# Designing a nanobody against a DUF6985 domain-containing protein

The binder covers a surface made mostly of loops, together with parts of strands and a short helical stretch near the end of the target chain. The target is a DUF6985 domain-containing protein from Actinomycetota, and the sequence used may be just one domain of it. The binder is a 115-residue nanobody (VHH).

Target sequence: MTEKNDKRELWGRDFELPVSFVCASNEDILDSQRQARDAFLASWNEVEASKDAIARYCLNRDGDLIGDSITNIFKYVIPTDIFVLRNTDVHEVALMCNYRYDPEHGLAAVFENERLKKIIPQDEL

Starting nanobody: QLQLVESGGGLVQAGGSMRLSCAASRNIKTYEMGWHRQAPGKQRELVAKIGSGSPEYADSVKGRFTISRDNTKNTVYLQMNSLKVEDTAVYYCAAENLIRQKTYWGQGTQVTVSS

Predicted structure:
Amino acid sequence: MTEKNDKRELWGRDFELPVSFVCASNEDILDSQRQARDAFLASWNEVEASKDAIARYCLNRDGDLIGDSITNIFKYVIPTDIFVLRNTDVHEVALMCNYRYDPEHGLAAVFENERLKKIIPQDEL
Amino acid sequence: QLQLVESGGGLVQAGGSMRLSCAASRNIKTYEMGWHRQAPGKQRELVAKIGSGSPEYADSVKGRFTISRDNTKNTVYLQMNSLKVEDTAVYYCAAENLIRQKTYWGQGTQVTVSS
């Protein structure tokens, strides 16, 4: 289930990042997922702060193609949407991004309780 | 890529029982898992599916088949009871990634119900 989201600035550029709630075909959105969405959006400074960790992920993985540093993250990484997972123990929310060197799987910056936990290809969520 | 391997198929007499297993090559927590079947000359049809909530069943198998999943073993099961000749088909395990809705299929396992 996907909902529109208001325009927000991320890393110096405006985005309207839709929010998708992970549900099977016969499942409804959980109250815990609604709470996780609200907390994630209210803690946007943590999403802003993930830029450097995402850049390091790209360099660690594909530094031979990128070089020693990233000046413009948007050359490699474009945020596309926000996914709210079905974890009932913690707020688990992923910032989904296209990634230049992994067009099939992109990357996901995974937040637990509004703190960046890991960065992985999207098929590993 | 997610790989799915079915096992447990074979020959069984009508009225009998059989349990199919589907082993996944990685974590299936974010997948809706299912069983489909294809009888000779027919289209592939949904048999059962299971996400994190209640399973869904085709009308033709309700009360006779039970789908279950064990996320710690990355395995999905189909318990088939009160088997009928009409249940004869190739049974396929399916996994739909709920994140990007890509579907993965197993190679299938033959179930033959003899009278």

Every structure and outcome here is a computed view of the interface, with no laboratory measurement behind it. Residues are numbered sequentially along each chain, not by an antibody scheme, and belong to the binder unless marked as the target's. Each trial edits the best design so far, called the reference, and is compared with it.

## Trial 1: E56K and L98F

E56K reverses a charge in CDR2, and L98F puts an aromatic ring in CDR3. The starting design has no reliable placement on the target, so neither old residue has assignable contacts. The predicted effect is negative, and both edits are dropped. The variant's placement is also uncertain, leaving no contacts to explain the result.

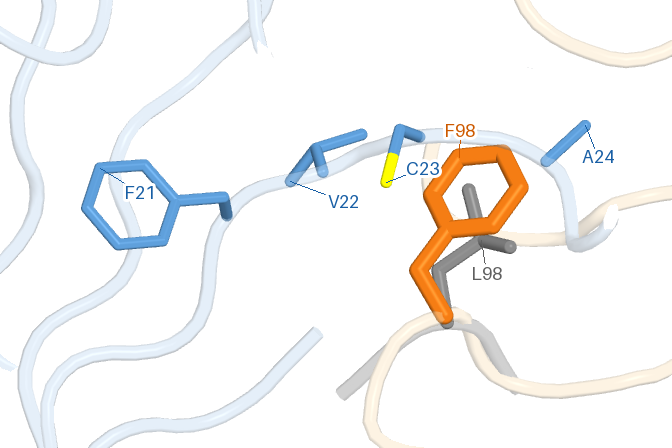
L98F near target F21, V22, C23 and A24, with the old binder laid onto the new pose; close-ups show the old side chain in gray, the new in orange and target residues in blue. In every panel, a dashed line is a polar contact in that particular model; the discussion ignores those that don't recur across predictions.

## Trial 2: T30I

T30I replaces a small polar CDR1 residue, whose partners are undefined, with a larger hydrophobic one. The variant is expected to be a weaker binder, so the start remains the reference. No dependable binding mode emerges to suggest why.

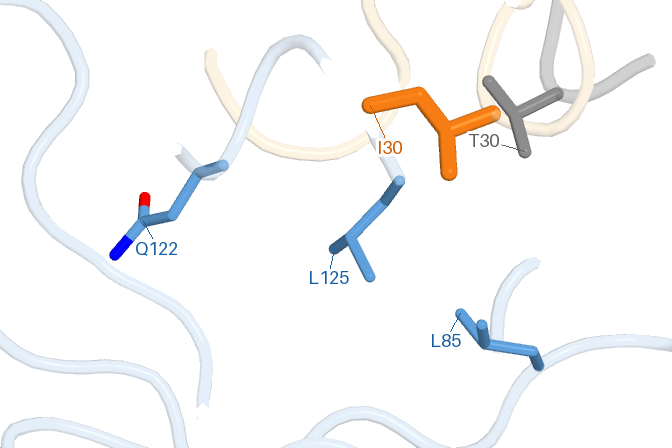
T30I with target L85, Q122 and L125.

## Trial 3: T30I and S54E

T30I now comes with S54E, which adds a negative charge to CDR2. Neither old residue has established contacts. This pair is predicted to be harmful and is not kept. The binder's position stays unresolved, as does the cause.

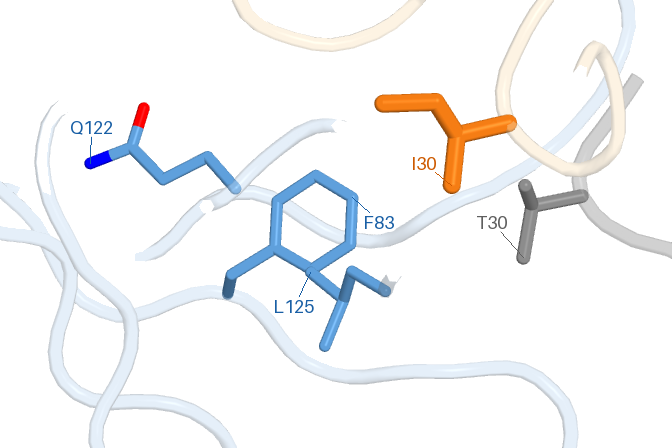
T30I with target F83, Q122 and L125.

## Trial 4: E56D

E56D shortens an acidic CDR2 side chain that has no defined partner. The design is predicted to bind more tightly and becomes the reference. It now has an interpretable pose, in which D56 grazes target N26. The shorter acid may fit better beside this loop, though so light a contact hardly explains the gain.

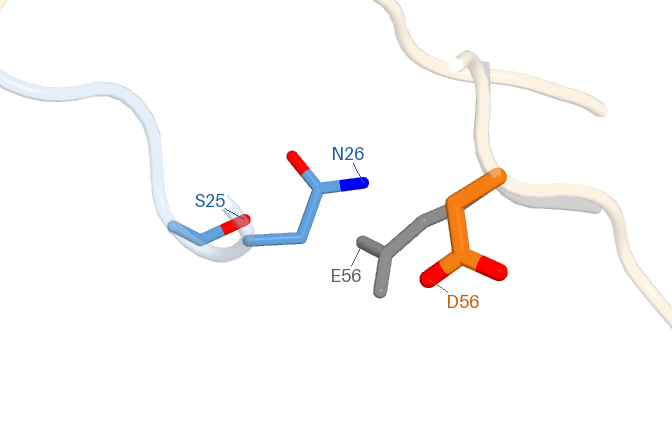
E56D beside target S25 and N26.

## Trial 5: E32K and G53Y

E32K reverses the charge of a CDR1 residue that rests on target A24 and hydrogen-bonds to target S25, including its backbone. G53Y enlarges a CDR2 glycine whose backbone hydrogen-bonds to target E27. The predicted effect is strongly negative, and the reference stands. The variant cannot be placed reliably. Either the reversed charge or the bulky ring could disturb the fit against this target loop.

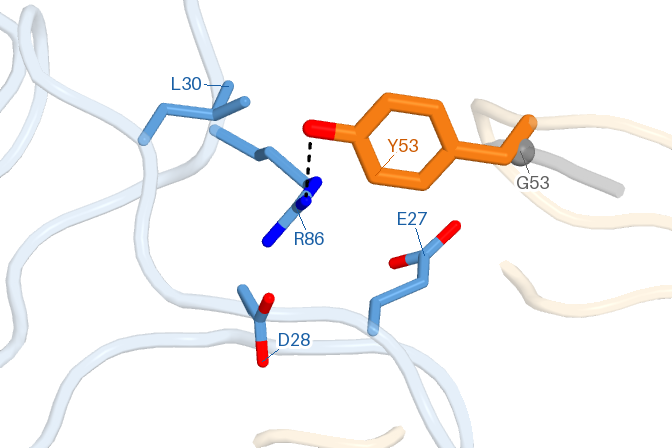
G53Y with target E27, D28, L30 and R86.

## Trial 6: G53K and P55A

In CDR2, G53K changes the glycine whose backbone bonds to target E27, and P55A replaces a proline with no consistent target contact. Together they are predicted to be helpful, and both are carried forward.

K53 keeps the backbone bond, A55 brushes target N26, and S54 now lies against target E27 and makes a backbone hydrogen bond to it. Removing proline may let the loop settle closer, and lysine may suit the acidic surroundings, but neither edit can be credited alone.

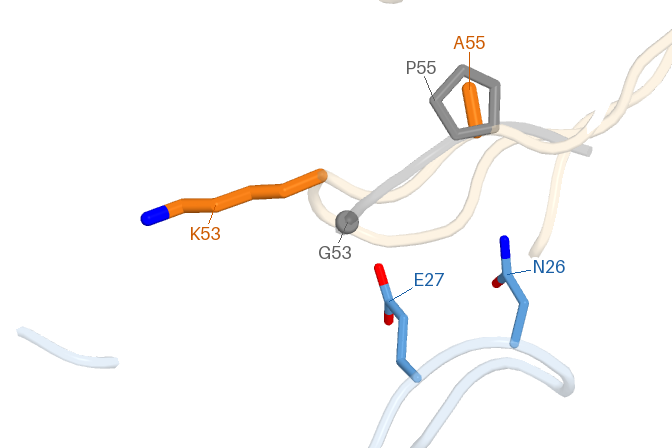
G53K and P55A beside target N26 and E27.

## Trial 7: S52D

S52D places an acid where a CDR2 serine hydrogen-bonds to target E27 and R86. The result is expected to be a stronger binder and takes over as the reference. D52 preserves the backbone bond to target E27, while resting against target R86 and forming a salt bridge with it. Turning a neutral hydrogen bond into a charge pair probably accounts for the improvement.

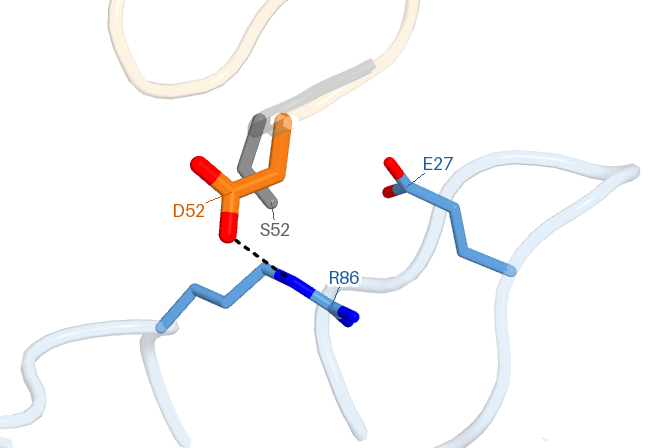
S52D with target E27 and R86.

## Trial 8: K49S and D52S

K49S shortens a CDR2 lysine that hydrogen-bonds to target S25, and D52S takes away the acid paired with target R86. The variant is predicted to bind much more weakly and is discarded. It has no trustworthy pose. Loss of the salt bridge plausibly contributes, given trial 7, while the share due to K49S is unknown.

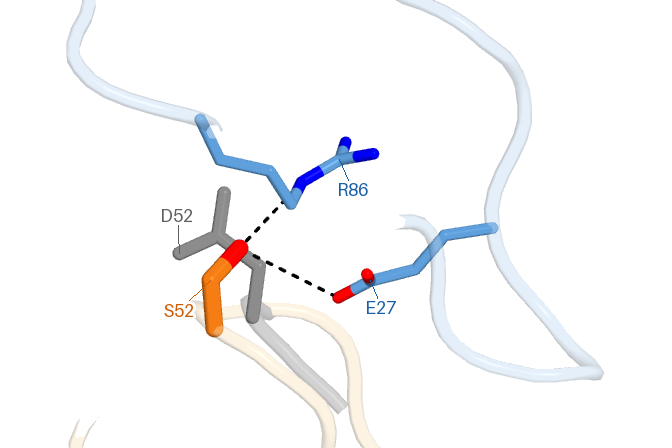
D52S with target E27 and R86.

## Trial 9: A55P and D56I

A55P restores proline where alanine lightly contacts target N26. D56I replaces an aspartate that, in the current reference, sits against that asparagine and hydrogen-bonds to it. The predicted effect is negative, so neither edit stays.

I56 still meets target N26 but without the hydrogen bond, P55 has no lasting contact, and S54 loses its hold on target E27. These losses appear to outweigh a new salt bridge between K29 and target E92.

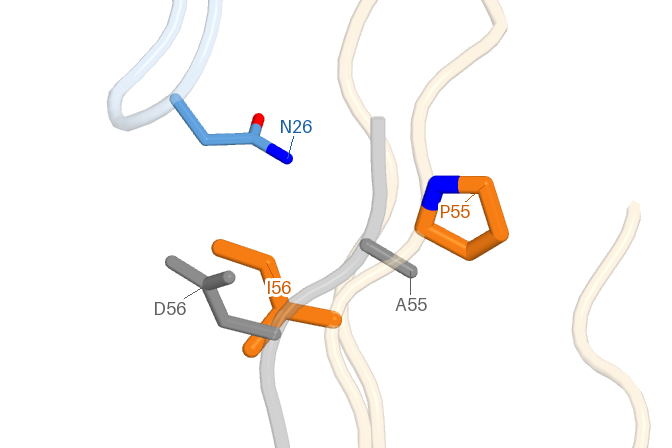
D56I and A55P beside target N26.

## Trial 10: A55R

A55R puts a long, positive side chain in place of the alanine that grazes target N26. The edit is predicted to be harmful, and alanine is retained. R55 makes similarly faint contact, while S54 gains hydrogen bonds to target N26 and E27. The contacts do not explain this outcome.

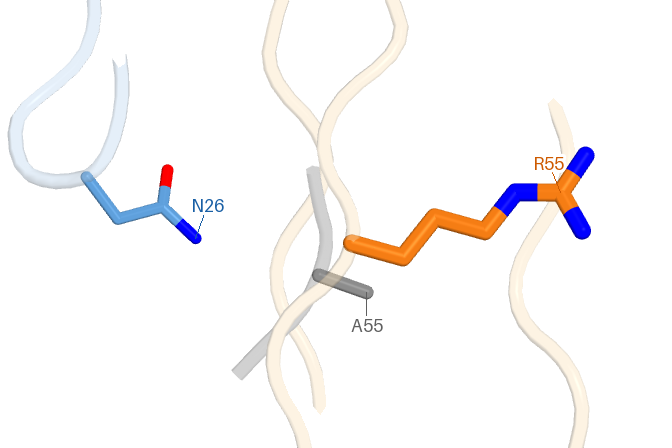
A55R beside target N26.

## Trial 11: D52Y and R100Q

D52Y exchanges the partner of target R86 for an aromatic residue. R100Q neutralizes a CDR3 arginine that forms a salt bridge with target D81 and a hydrogen bond with target Q122. A weaker binder is expected, and the reference is unchanged.

Y52 lies against target V22, A24 and R86 and keeps the backbone bond to target E27, while Q100 only skims target D123. The added packing seemingly fails to repay the lost charge pairs.

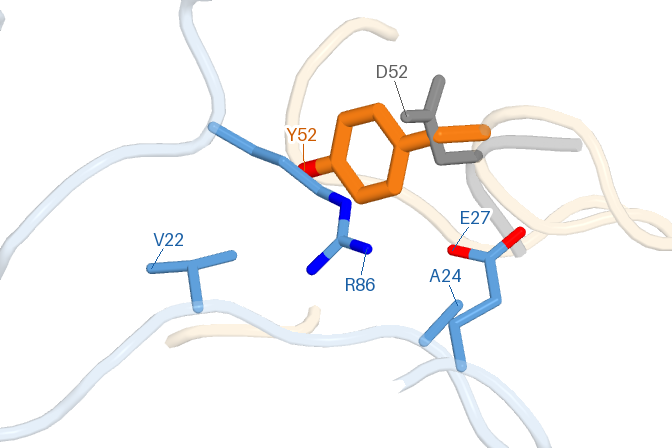
D52Y with target V22, A24, E27 and R86.

## Trial 12: E32Y and I99F

E32Y puts a ring where glutamate contacts target A24 and hydrogen-bonds to target S25. I99F enlarges a CDR3 residue nestled against target V22, F83 and L125. The pair is predicted to be very harmful and is dropped. No reliable pose remains. Crowding at either site is a possible cause.

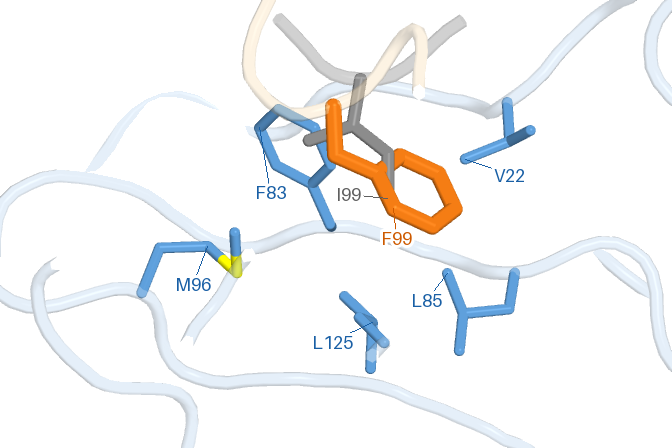
I99F with target V22, F83, L85, M96 and L125.

## Trial 13: E32D and I99L

E32D shortens the acid touching target A24 and S25, and I99L moves the branch point of the side chain facing target V22, F83 and L125. This design is expected to be a far weaker binder, so the reference holds. Its placement is uncertain. Since both edits preserve chemical character, reach or shape probably matters at one or both positions.

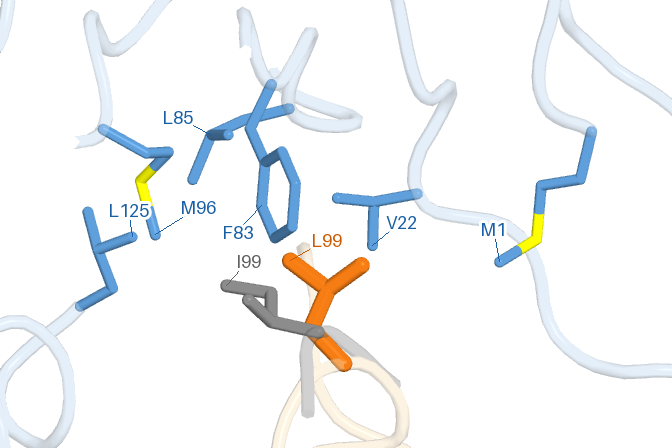
I99L with target residues including V22, F83, L85, M96 and L125.

## Trial 14: Y31R and L98Y

Y31R changes a CDR1 tyrosine in marginal contact with target D123. L98Y replaces the leucine lying along target V22, C23 and A24. The predicted effect is strongly negative, and neither is adopted.

R31 hydrogen-bonds to the backbone of target D123. Elsewhere, R26 gains a salt bridge with target E124, T30 meets target L85, and S54 bonds to target N26. However, Y98 only brushes target C23 and A24, and I99 loses target V22 and L125. This suggests that the CDR3 hydrophobic packing is worth more than the new, mostly polar contacts.

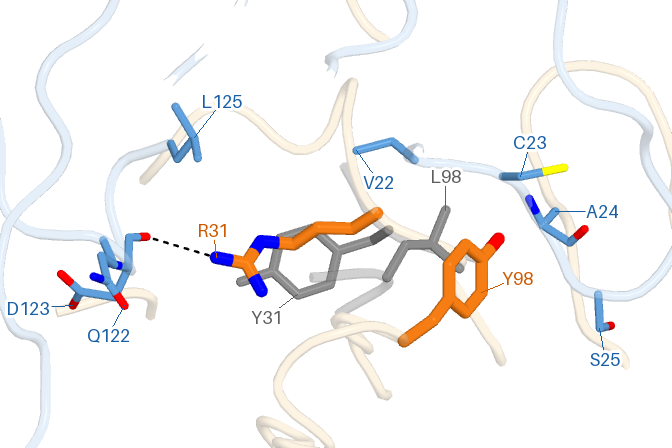
L98Y and Y31R with target V22, C23, A24, S25, Q122, D123 and L125.

## Trial 15: T30F and D52Y

T30F replaces a threonine now hydrogen-bonded to the backbone of target L125, and D52Y replaces the acid paired with target R86. The combination is predicted to bind far more weakly and is set aside. It cannot be positioned with any certainty. Because a D52Y variant keeps a pose in trial 11, the bulk of F30 may add to the damage, although it is not tested alone.

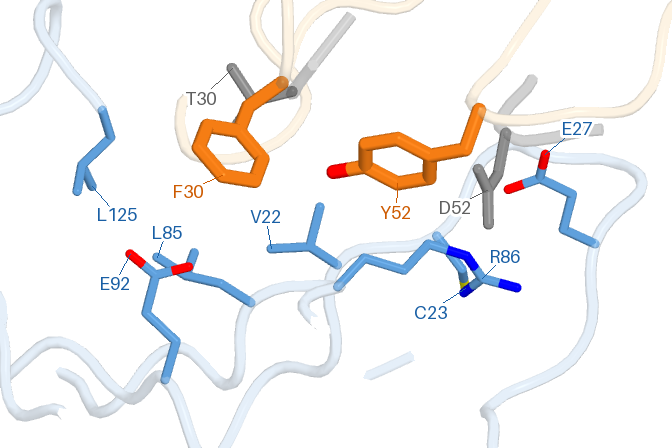
D52Y and T30F with target V22, C23, E27, L85, R86, E92 and L125.

## Trial 16: D52Q and D56T

D52Q neutralizes the partner of target R86, and D56T changes the aspartate hydrogen-bonded to target N26. A much weaker binder is expected, so both aspartates stay. Q52 retains the backbone bond to target E27 and still leans on target R86, but without a salt bridge. T56 scarcely reaches target N26. Polarity alone seems unable to replace the carboxylate at one or both sites.

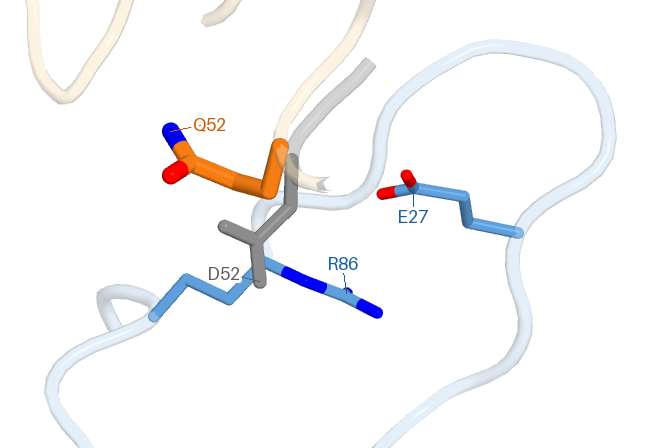
D52Q with target E27 and R86.

## Trial 17: T30V and E32L

T30V removes the hydroxyl from the residue bonded to the backbone of target L125. E32L puts a hydrophobic side chain where glutamate contacts target A24 and bonds to target S25. The predicted effect is positive, and both edits enter the reference.

Those hydrogen bonds disappear: V30 rests on target V22, and L32 lightly touches target A24, S25 and N26. Valine may extend the hydrophobic contact, or leucine may avoid the cost of partly burying a charge. The trial does not separate these possibilities.

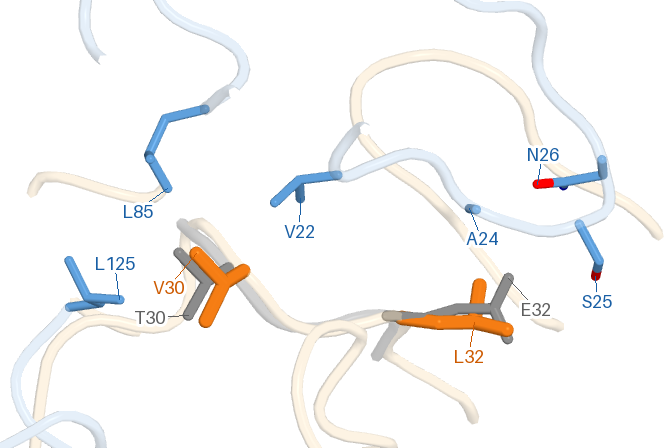
T30V and E32L with target V22, A24, S25, N26, L85 and L125.

## Trial 18: I99F

I99F, this time alone, replaces the isoleucine seated against target V22, F83 and L125. It is predicted to be very harmful, and isoleucine is kept. The variant lacks a dependable pose. The likely reason is that this hydrophobic patch fits a compact, branched side chain better than a broad, rigid ring.

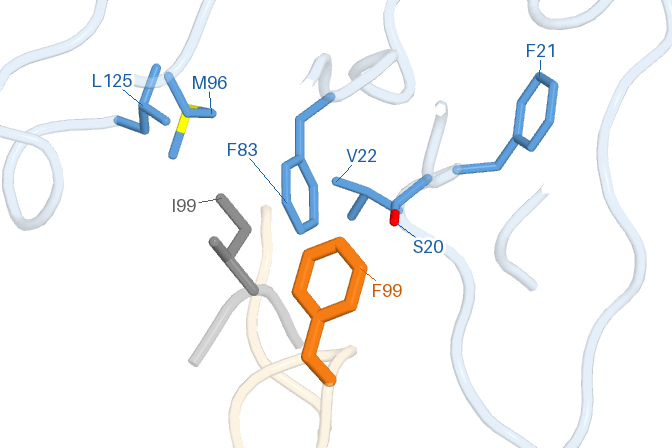
I99F with target S20, F21, V22, F83, M96 and L125, the variant laid onto the earlier design's pose.

## Trial 19: K49S and L98M

K49S trims a lysine that now only grazes target S25 and N26. L98M swaps the leucine on target V22, C23 and A24 for an unbranched, more flexible side chain. The variant is predicted to bind much more weakly and is not carried forward. No clear binding mode remains. Methionine may pack less well, or K49 may matter more than its light contacts suggest, since both variants carrying K49S lose their pose.

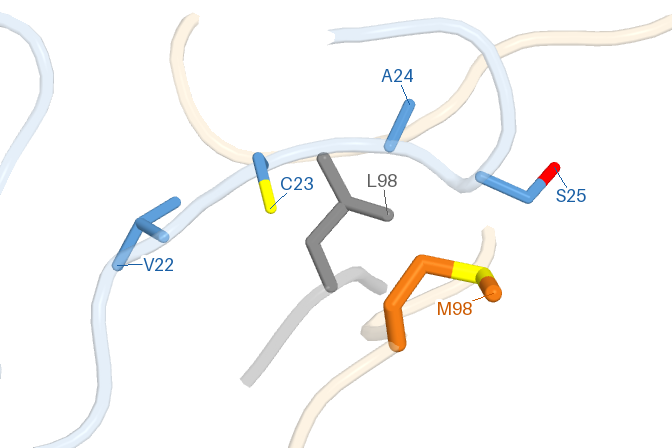
L98M with target V22, C23, A24 and S25.

## The resulting design

The best design overall comes from trial 17 and carries T30V, E32L, S52D, G53K, P55A and E56D. It is predicted to bind far more tightly than the start, although its modelled interface is only moderately certain.

Final nanobody: QLQLVESGGGLVQAGGSMRLSCAASRNIKVYLMGWHRQAPGKQRELVAKIGDKSADYADSVKGRFTISRDNTKNTVYLQMNSLKVEDTAVYYCAAENLIRQKTYWGQGTQVTVSS

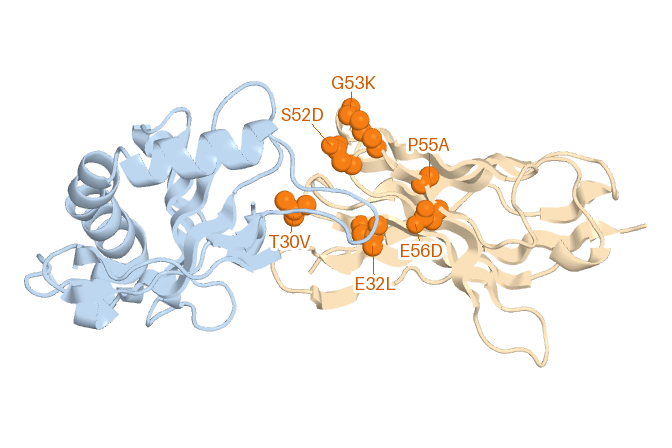
The whole final complex, with the target in pale blue, the binder in pale orange and side chains that differ from the start as orange spheres.

## What this target wants from a binder

The predictions favor closely fitting aliphatic side chains on the target's hydrophobic patch. L98 covers target V22, C23 and A24, I99 meets target V22, F83 and L125, and V30 adds contact with target V22. Valine at 30 and leucine at 32 are favored as a pair.

In CDR2, they favor aspartate at 52 for a salt bridge with target R86, and aspartate at 56, which ends up hydrogen-bonded to target N26. Each is supported by a single-edit trial. The backbone of residues 52 to 54 holds target E27, with S54 joining in once K53 and A55 are present. Near the target's C-terminus, R26 pairs with target D123, N27 bonds to the backbone of target L125, and R100 bonds to target Q122.

The clearest edits to avoid are I99F and A55R, each predicted to be harmful alone, as is T30I in the starting design. The predictions also disfavor neutralizing D52 or D56, restoring P55, replacing K49 or L98, and putting aromatic rings at 30, 32 or 53, though that evidence comes from combined edits. Extra contacts elsewhere do not appear to compensate for disturbing the CDR3 packing or the polar contacts of CDR2.